The nanobody covers a patch on the putative S-adenosyl-L-methionine-dependent methyltransferase TehB from Alphaproteobacteria, whose sequence here may represent a single domain. The patch combines short strands, a small helix and the loops between them, and it offers prolines and aromatic rings alongside charged side chains.

Target sequence: MPQDPFATLEKYSESPLFDQDSIPEALQRDHNTKPGVWGKICVSEGELIYLRDDRPAMIVTPEAPSIIYPQELHSVHPRGRVTFKVEFYRSKNPGDWA

Starting nanobody: EVQLVESGGGLVQAGGSLRLSCAASGSIAGVIIVGWYRQAPGKQRVVVASIDRGGIITYSNSVKGRFTISRDNAKNTVYLQMNSLKPEDTAVYYCWLLDDDRTFYWGQGTQVTVSS

A model of the two together, with the target as the first chain:
Amino acid sequence: MPQDPFATLEKYSESPLFDQDSIPEALQRDHNTKPGVWGKICVSEGELIYLRDDRPAMIVTPEAPSIIYPQELHSVHPRGRVTFKVEFYRSKNPGDWA
Amino acid sequence: EVQLVESGGGLVQAGGSLRLSCAASGSIAGVIIVGWYRQAPGKQRVVVASIDRGGIITYSNSVKGRFTISRDNAKNTVYLQMNSLKPEDTAVYYCWLLDDDRTFYWGQGTQVTVSS
């Protein structure tokens, strides 16, 4: 079983809430995070399509948040009415920060 | 690290207008996205408007046609022109940006209160 990648991480930031109308276009094109920066896509209502080149497409729901891996290209796309945010995590040890 | 400082909030009657400003401590010309979000008492932080590096602007449905986001890269400043204000627009307004490293930064906010 793979280890929980968040076991050694702390949440340090989060986005505001986006919806199907307010999501910036830039998030709907391929983008990534910097080294050492992990994300968690948290849907509070509805569904979000989460795309990555080397992985099957995912539907993110309130019951099933998804992981953004450091430096991994991805995009997100509303599937109808949706509300979501992204939480950001990094190493608890400041010496590991990029 | 970017500092963002919002200003221009205040008390205004319904139907009125306000213009918010957000001064950045560094260049905003290269950032991926700049925008505004708001937080009403007891509610979550919700995005109202954004403008990306390519100039594409997005608004939440609740503010379309009433609010206009703009930027002045020479002054490192982002603006939000708010017209036809409603009591439902009462909130603390924050500017935010997404930098080239894909990290979100947030300001300290400016209060907007719209009386009926």
């Amino acid at each position: 079983m793979p280890q929980d990648p968040f076991a050694t991480l702390e949440k340090y930031s989060e986005s505001p809430l986006f919806d199907q109308d307010s999501i910036p276009e830039a998030l709907q094109r391929d983008h990534n995070t910097k080294p050492g920066v992990w994300g968690k896509i948290c849907v509070s209502e509805g569904e979000l399509i989460y795309l990555r080149d080397d992985r099957p497409a995912m539907i993110v729901t309130p019951e099933a948040p998804s992981i953004i891996y450091p430096q991994e290209l991805h995009s997100v796309h509303p599937r109808g009415r949706v509300t979501f945010k992204v939480e950001f995590y990094r190493s608890k040890n400041p010496g590991d920060w990029a | 690290e970017v500092q963002l400082v919002e200003s221009g909030g205040g008390l205004v009657q319904a139907g009125g207008s306000l213009r918010l400003s957000c001064a950045a401590s560094g260049s905003i010309a290269g950032v991926i996205i700049v925008g505004w979000y708001r937080q009403a008492p007891g509610k979550q932080r919700v995005v109202v408007a954004s403008i990306d590096r390519g100039g594409i602007i997005t608004y939440s449905n609740s503010v379309k046609g009433r609010f206009t986001i703009s930027r002045d890269n020479a002054k490192n400043t982002v603006y939000l022109q708010m017209n036809s204000l409603k009591p439902e627009d009462t909130a603390v307004y924050y500017c935010w940006l997404l930098d080239d490293d894909r990290t979100f930064y947030w300001g300290q906010g400016t209060q907007v209160t719209v009386s009926s």

All structures and binding changes here come from a model's predictions for each variant, and none is measured. Numbering runs sequentially along each chain and follows no antibody scheme.

In the starting complex, the nanobody's framework lies against target Pro16, Leu17 and Phe18, with binder Arg45 and Val47 hydrogen-bonding to Leu17 backbone to backbone. CDR1 and CDR2 meet the stretch from target Ser22 to Arg29, where binder Asp52 forms a salt bridge with Arg29. CDR3 reaches target Asn32, Thr33 and Lys34, and its Phe104 rests on target Phe18 and Phe88. This design is the first baseline, and each mutant is compared with the baseline current at the time.

Asp101→Arg, in CDR3, is predicted to destabilize the complex severely. The aspartate lies against target Lys34, whereas the mutant has no reliable docked structure. The swap puts a longer, positive side chain beside a lysine, which this version of the loop may be unable to accommodate, but there are no new contacts to confirm that. Asp101 stays.

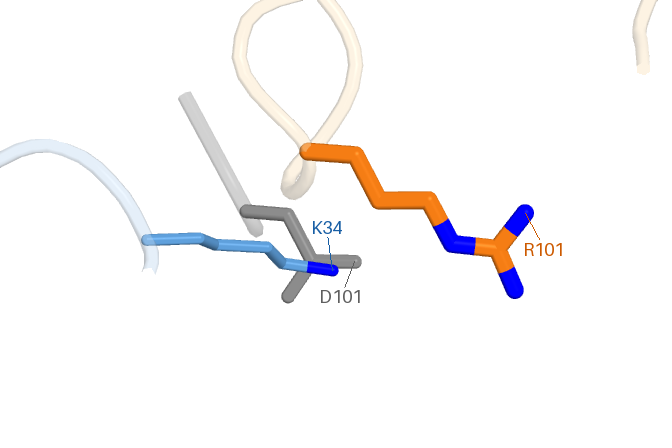
Asp101→Arg beside target Lys34, with the old side chain in gray, the new one in orange and the target in blue. In every panel, a dashed line is a polar contact in that particular model; the text counts only contacts that most of the models share.

With Ser50→Arg in CDR2, predicted affinity falls sharply. The serine only grazes target Ser22 and Pro24, and with arginine the model cannot place the nanobody confidently. A lightly touching residue may still have little room around it, so crowding is a plausible cause. The mutation is dropped.

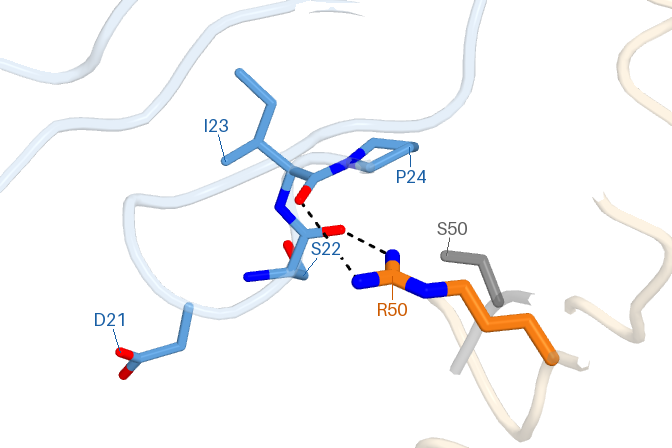
Ser50→Arg near target Asp21, Ser22, Ile23 and Pro24.

Asp101→Ala leaves predicted affinity about level. Alanine keeps only a faint contact with target Lys34, where aspartate sits against it. Losing the carboxylate costs little, suggesting that the acid is dispensable in this baseline, which remains unchanged.

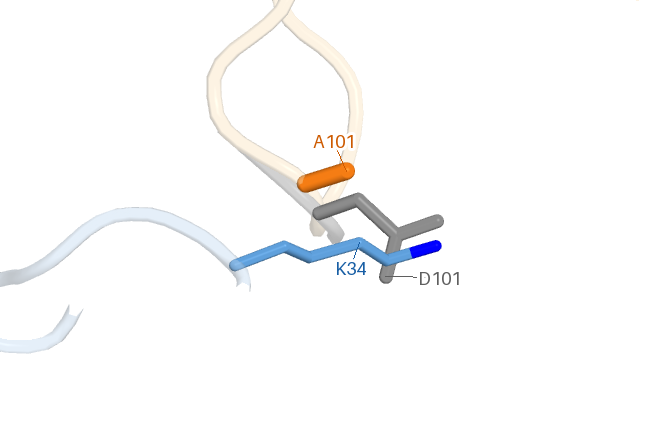
Asp101→Ala next to target Lys34.

Asp52→Leu + Asp101→Asn underperforms badly in silico, and no dependable binding mode emerges. Leucine cannot make the CDR2 salt bridge to target Arg29, and asparagine removes the charge beside target Lys34. Since alanine is tolerated at 101, suspicion falls on position 52, although that mutation is never tested alone. Both aspartates stay.

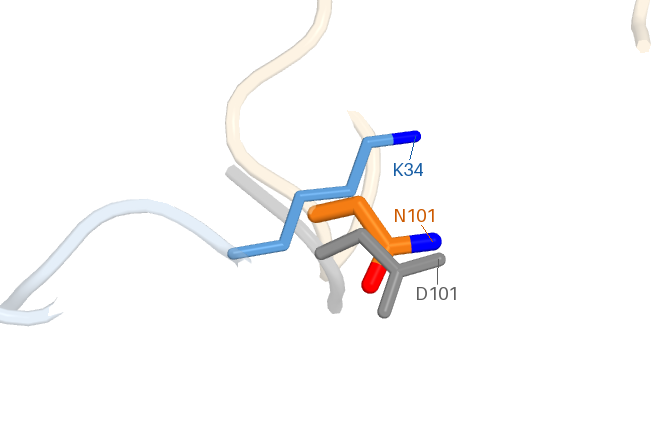
The Asp101→Asn half of the pair, with target Lys34.

For Ile32→Val + Ile33→Thr in CDR1, predicted affinity is far lower. In the baseline, Ile32 brushes target Ala26, while Ile33 nestles against Pro24 and Ala26. The mutant's placement is uncertain. Both side chains shrink, and threonine brings a hydroxyl to a nonpolar spot, so poorer hydrophobic packing is a reasonable guess. Neither mutation is kept.

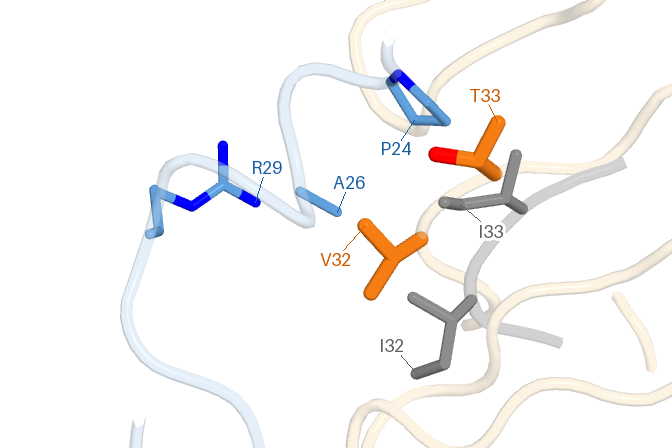
Ile32→Val + Ile33→Thr facing target Pro24, Ala26 and Arg29.

Ile33→Leu is predicted to stabilize the complex greatly. Leucine keeps the contact with target Pro24 and gives up the one with Ala26, while binder Asp101 stops packing against target Lys34. These losses do not explain the gain. Leucine is just as hydrophobic but branches farther from the backbone, which may seat it better on the proline ring. This mutant becomes the baseline.

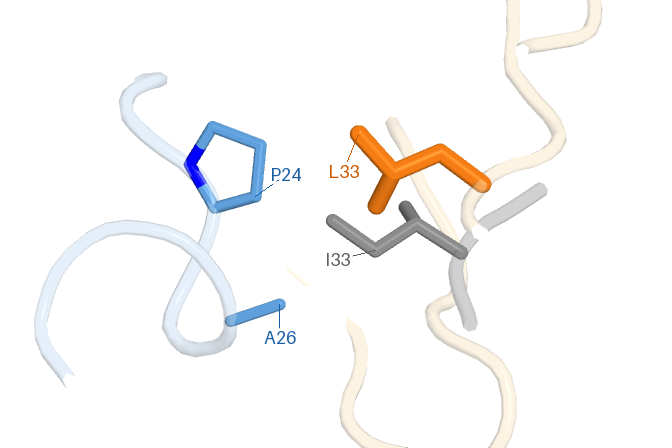
Ile33→Leu with target Pro24 and Ala26.

Predicted affinity falls steeply with Asp100→Tyr in CDR3. Tyrosine presses against target Lys34, which the aspartate only skims, but neighbouring binder Asp101 loses the salt bridge it makes to that lysine in the current baseline. The ring appears to win packing at the cost of a charge pair, and it also removes an acid near the lysine. Asp100 is retained.

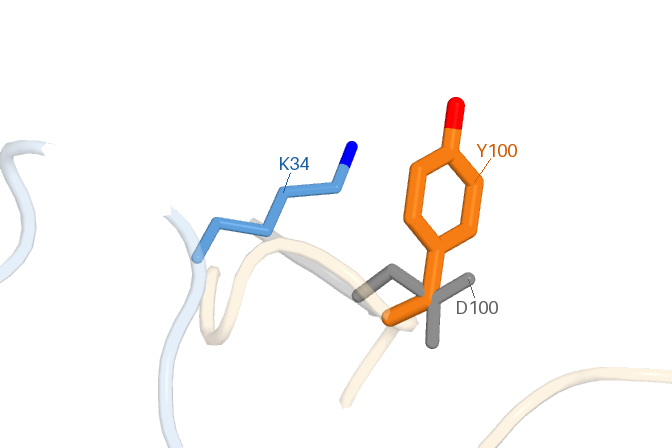
Asp100→Tyr beside target Lys34.

Thr103→Ser, also in CDR3, is predicted to destabilize the complex strongly. Both residues make only glancing contact with target Tyr12 and Ser13, so the contacts offer no explanation. Threonine's branched side chain favors an extended backbone and may help hold the loop against this target strand. The threonine stays.

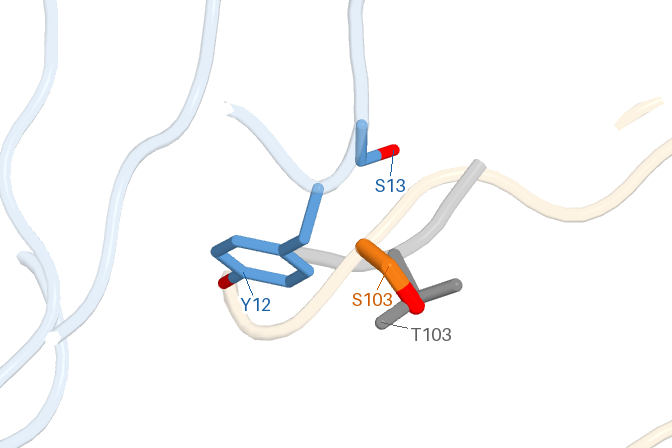
Thr103→Ser alongside target Tyr12 and Ser13.

Tyr59→Thr + Arg102→Leu gives much lower predicted affinity. In CDR2, threonine keeps the tyrosine's slight contact with target Asp21 but loses that with Ser22. In CDR3, leucine preserves the backbone hydrogen bond to target Ser13 and the packing on Thr33 and Phe88. It lacks the arginine's hydrogen bond to the Asn32 backbone and its reach to Val37. Either mutation could be responsible, and both are discarded.

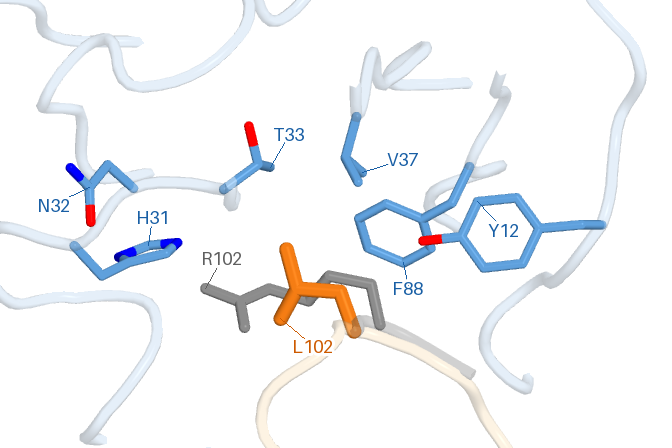
Arg102→Leu, from this pair, among target Tyr12, Asn32, Thr33, Val37 and Phe88.

Tyr59→Leu + Asp100→Lys underperforms the baseline by a wide margin in silico. Leucine at 59 also loses the light touch on target Ser22, and the new lysine remains at the edge of target Lys34, bringing like charges together. Repulsion may contribute. However, both mutants that replace Tyr59 fare poorly, so its ring could have a supporting role that its sparse contacts conceal. The baseline holds.

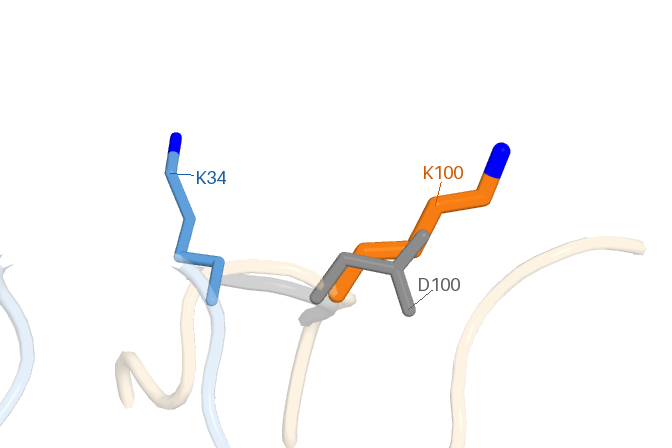
The Asp100→Lys half of the pair, near target Lys34.

With Thr58→Phe in CDR2, predicted affinity is much lower. Threonine sits against target Ser22, and the phenylalanine mutant yields no trustworthy arrangement of the two proteins. A rigid, bulky ring may fit poorly against this largely polar loop. The mutation is set aside.

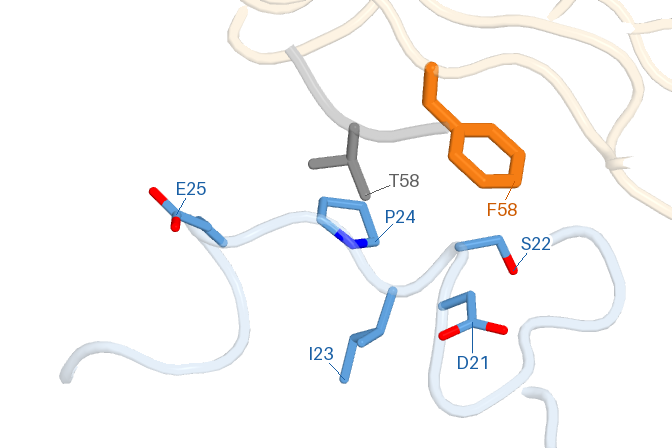
Thr58→Phe beside the target stretch from Asp21 to Glu25.

Arg102→Pro outperforms the baseline in silico. Proline still packs against target Thr33 and Phe88, gives up Asn32 and Val37, and shifts the backbone hydrogen bond from Ser13 to Tyr12. Binder Asp101 trades its own backbone bond to Tyr12 for one with the backbone of target Lys34, and binder Val47 gains packing on target Leu17. Proline's ring probably restrains CDR3 in a shape that suits this surface. The arginine's extra contacts prove dispensable here, which adds to the suspicion around Tyr59 in the earlier pair. Pro102 joins the baseline.

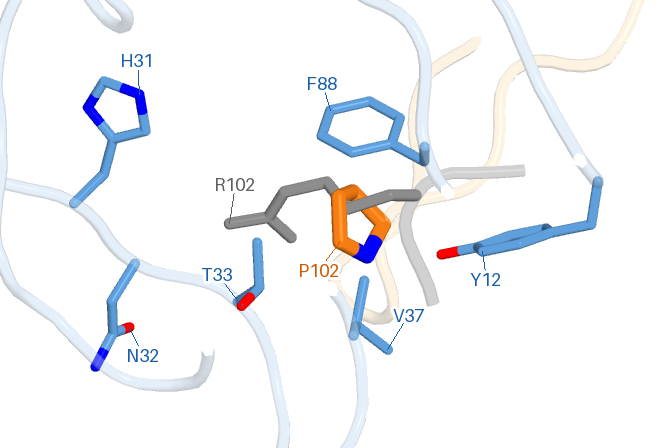
Arg102→Pro surrounded by target Tyr12, Asn32, Thr33, Val37 and Phe88.

Predicted affinity rises with Thr58→Gln + Asp101→Arg. Glutamine, longer and more flexible than threonine, moves the contact from target Ser22 to Pro24. Arginine gives up the salt bridge to target Lys34 but keeps the backbone hydrogen bond, and it lies against both Lys34 and Tyr12. The same arginine is heavily penalized in the starting design, so its effect seems to depend on context, perhaps the loop shape set by Pro102. Neither mutation can take sole credit, and both carry forward.

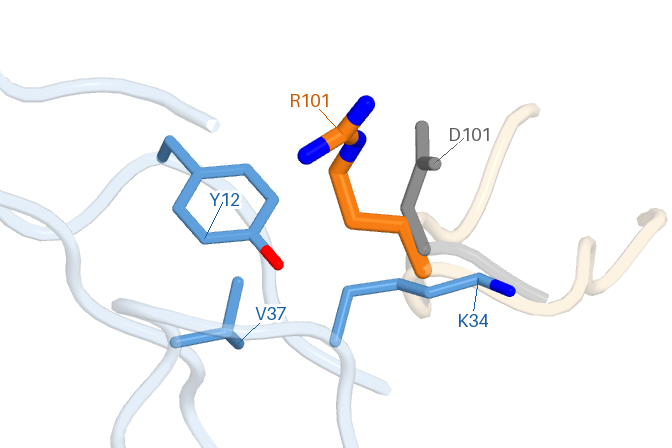
Asp101→Arg, from this pair, with target Tyr12, Lys34 and Val37.

Arg101→Tyr + Pro102→Ala is predicted to be strongly destabilizing. The baseline residues together engage target Tyr12, Thr33, Lys34 and Phe88, while the mutant cannot be docked with confidence. Alanine releases the proline's restraint just as a stiff ring replaces the flexible arginine, and either change could unseat the loop. Arg101 and Pro102 remain.

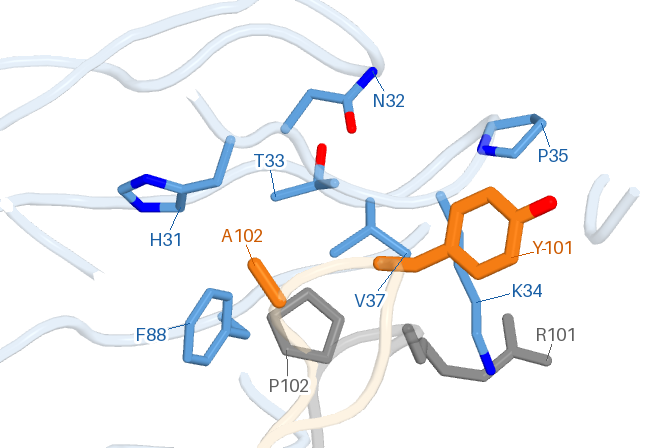
Arg101→Tyr + Pro102→Ala near target Thr33, Lys34, Val37 and Phe88.

For Ser50→Gly, predicted affinity is lower. The serine's faint contacts with target Ser22 and Pro24 disappear, and glycine makes no consistent ones of its own. It may leave a gap or loosen the backbone. Together with the arginine result, this suggests a site suited to a small side chain, and serine stays.

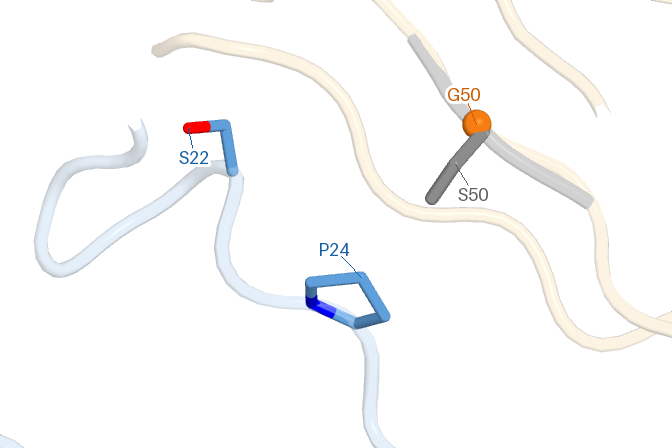
Ser50→Gly near target Ser22 and Pro24.

Asp100→Glu makes essentially no difference to predicted affinity. In this baseline the aspartate forms a salt bridge with target Lys34, whereas glutamate only just reaches that residue. Keeping a negative charge nearby may matter more than the exact pairing, which would also fit the tyrosine and lysine mutants. The baseline keeps Asp100.

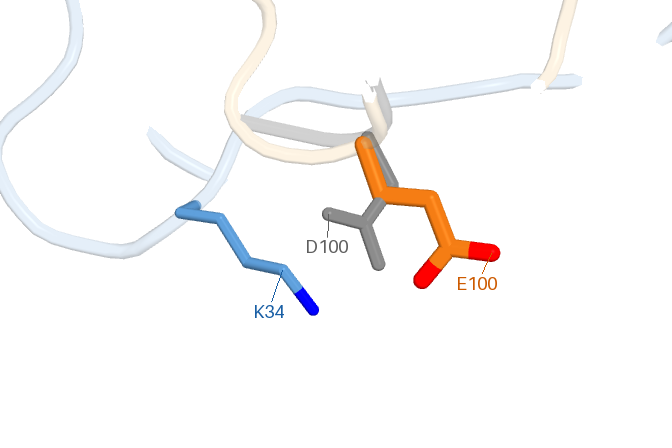
Asp100→Glu next to target Lys34.

The best design overall carries Ile33→Leu + Thr58→Gln + Asp101→Arg + Pro102 in place of arginine. Its predicted affinity is far higher than that of the starting nanobody, and its interface is modelled with confidence.

Final nanobody: EVQLVESGGGLVQAGGSLRLSCAASGSIAGVILVGWYRQAPGKQRVVVASIDRGGIIQYSNSVKGRFTISRDNAKNTVYLQMNSLKPEDTAVYYCWLLDDRPTFYWGQGTQVTVSS

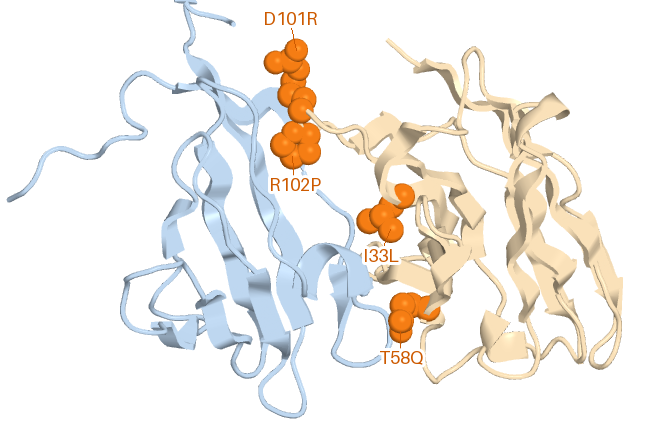
The whole final complex, with the target in pale blue, the nanobody in pale orange and the side chains that differ from the start as orange spheres.

The predictions favor a binder that covers target Pro16, Leu17 and Phe18 with nonpolar side chains and pairs with the Leu17 backbone. Binder Tyr37, Arg45, Val46, Val47, Trp96 and Phe104 supply this core, though none is varied here. Around the small helix, the preferred residues are leucine at binder position 33 against target Pro24, a small serine at 50, and aspartate at 52 opposite target Arg29. Flexible glutamine at 58 is favored in combination with Arg101.

In CDR3, the predictions favor an acid at 100 near target Lys34, proline at 102 against Thr33 and Phe88, and threonine at 103 beside Tyr12. Arginine at 101 is supported only alongside the other retained mutations. Substitutions to avoid are arginine or glycine at 50, phenylalanine at 58, tyrosine at 100 and serine at 103. The paired mutants also argue, less directly, against shrinking the hydrophobic CDR1 residues, removing the acid at 52, replacing Tyr59 or putting a positive charge at 100.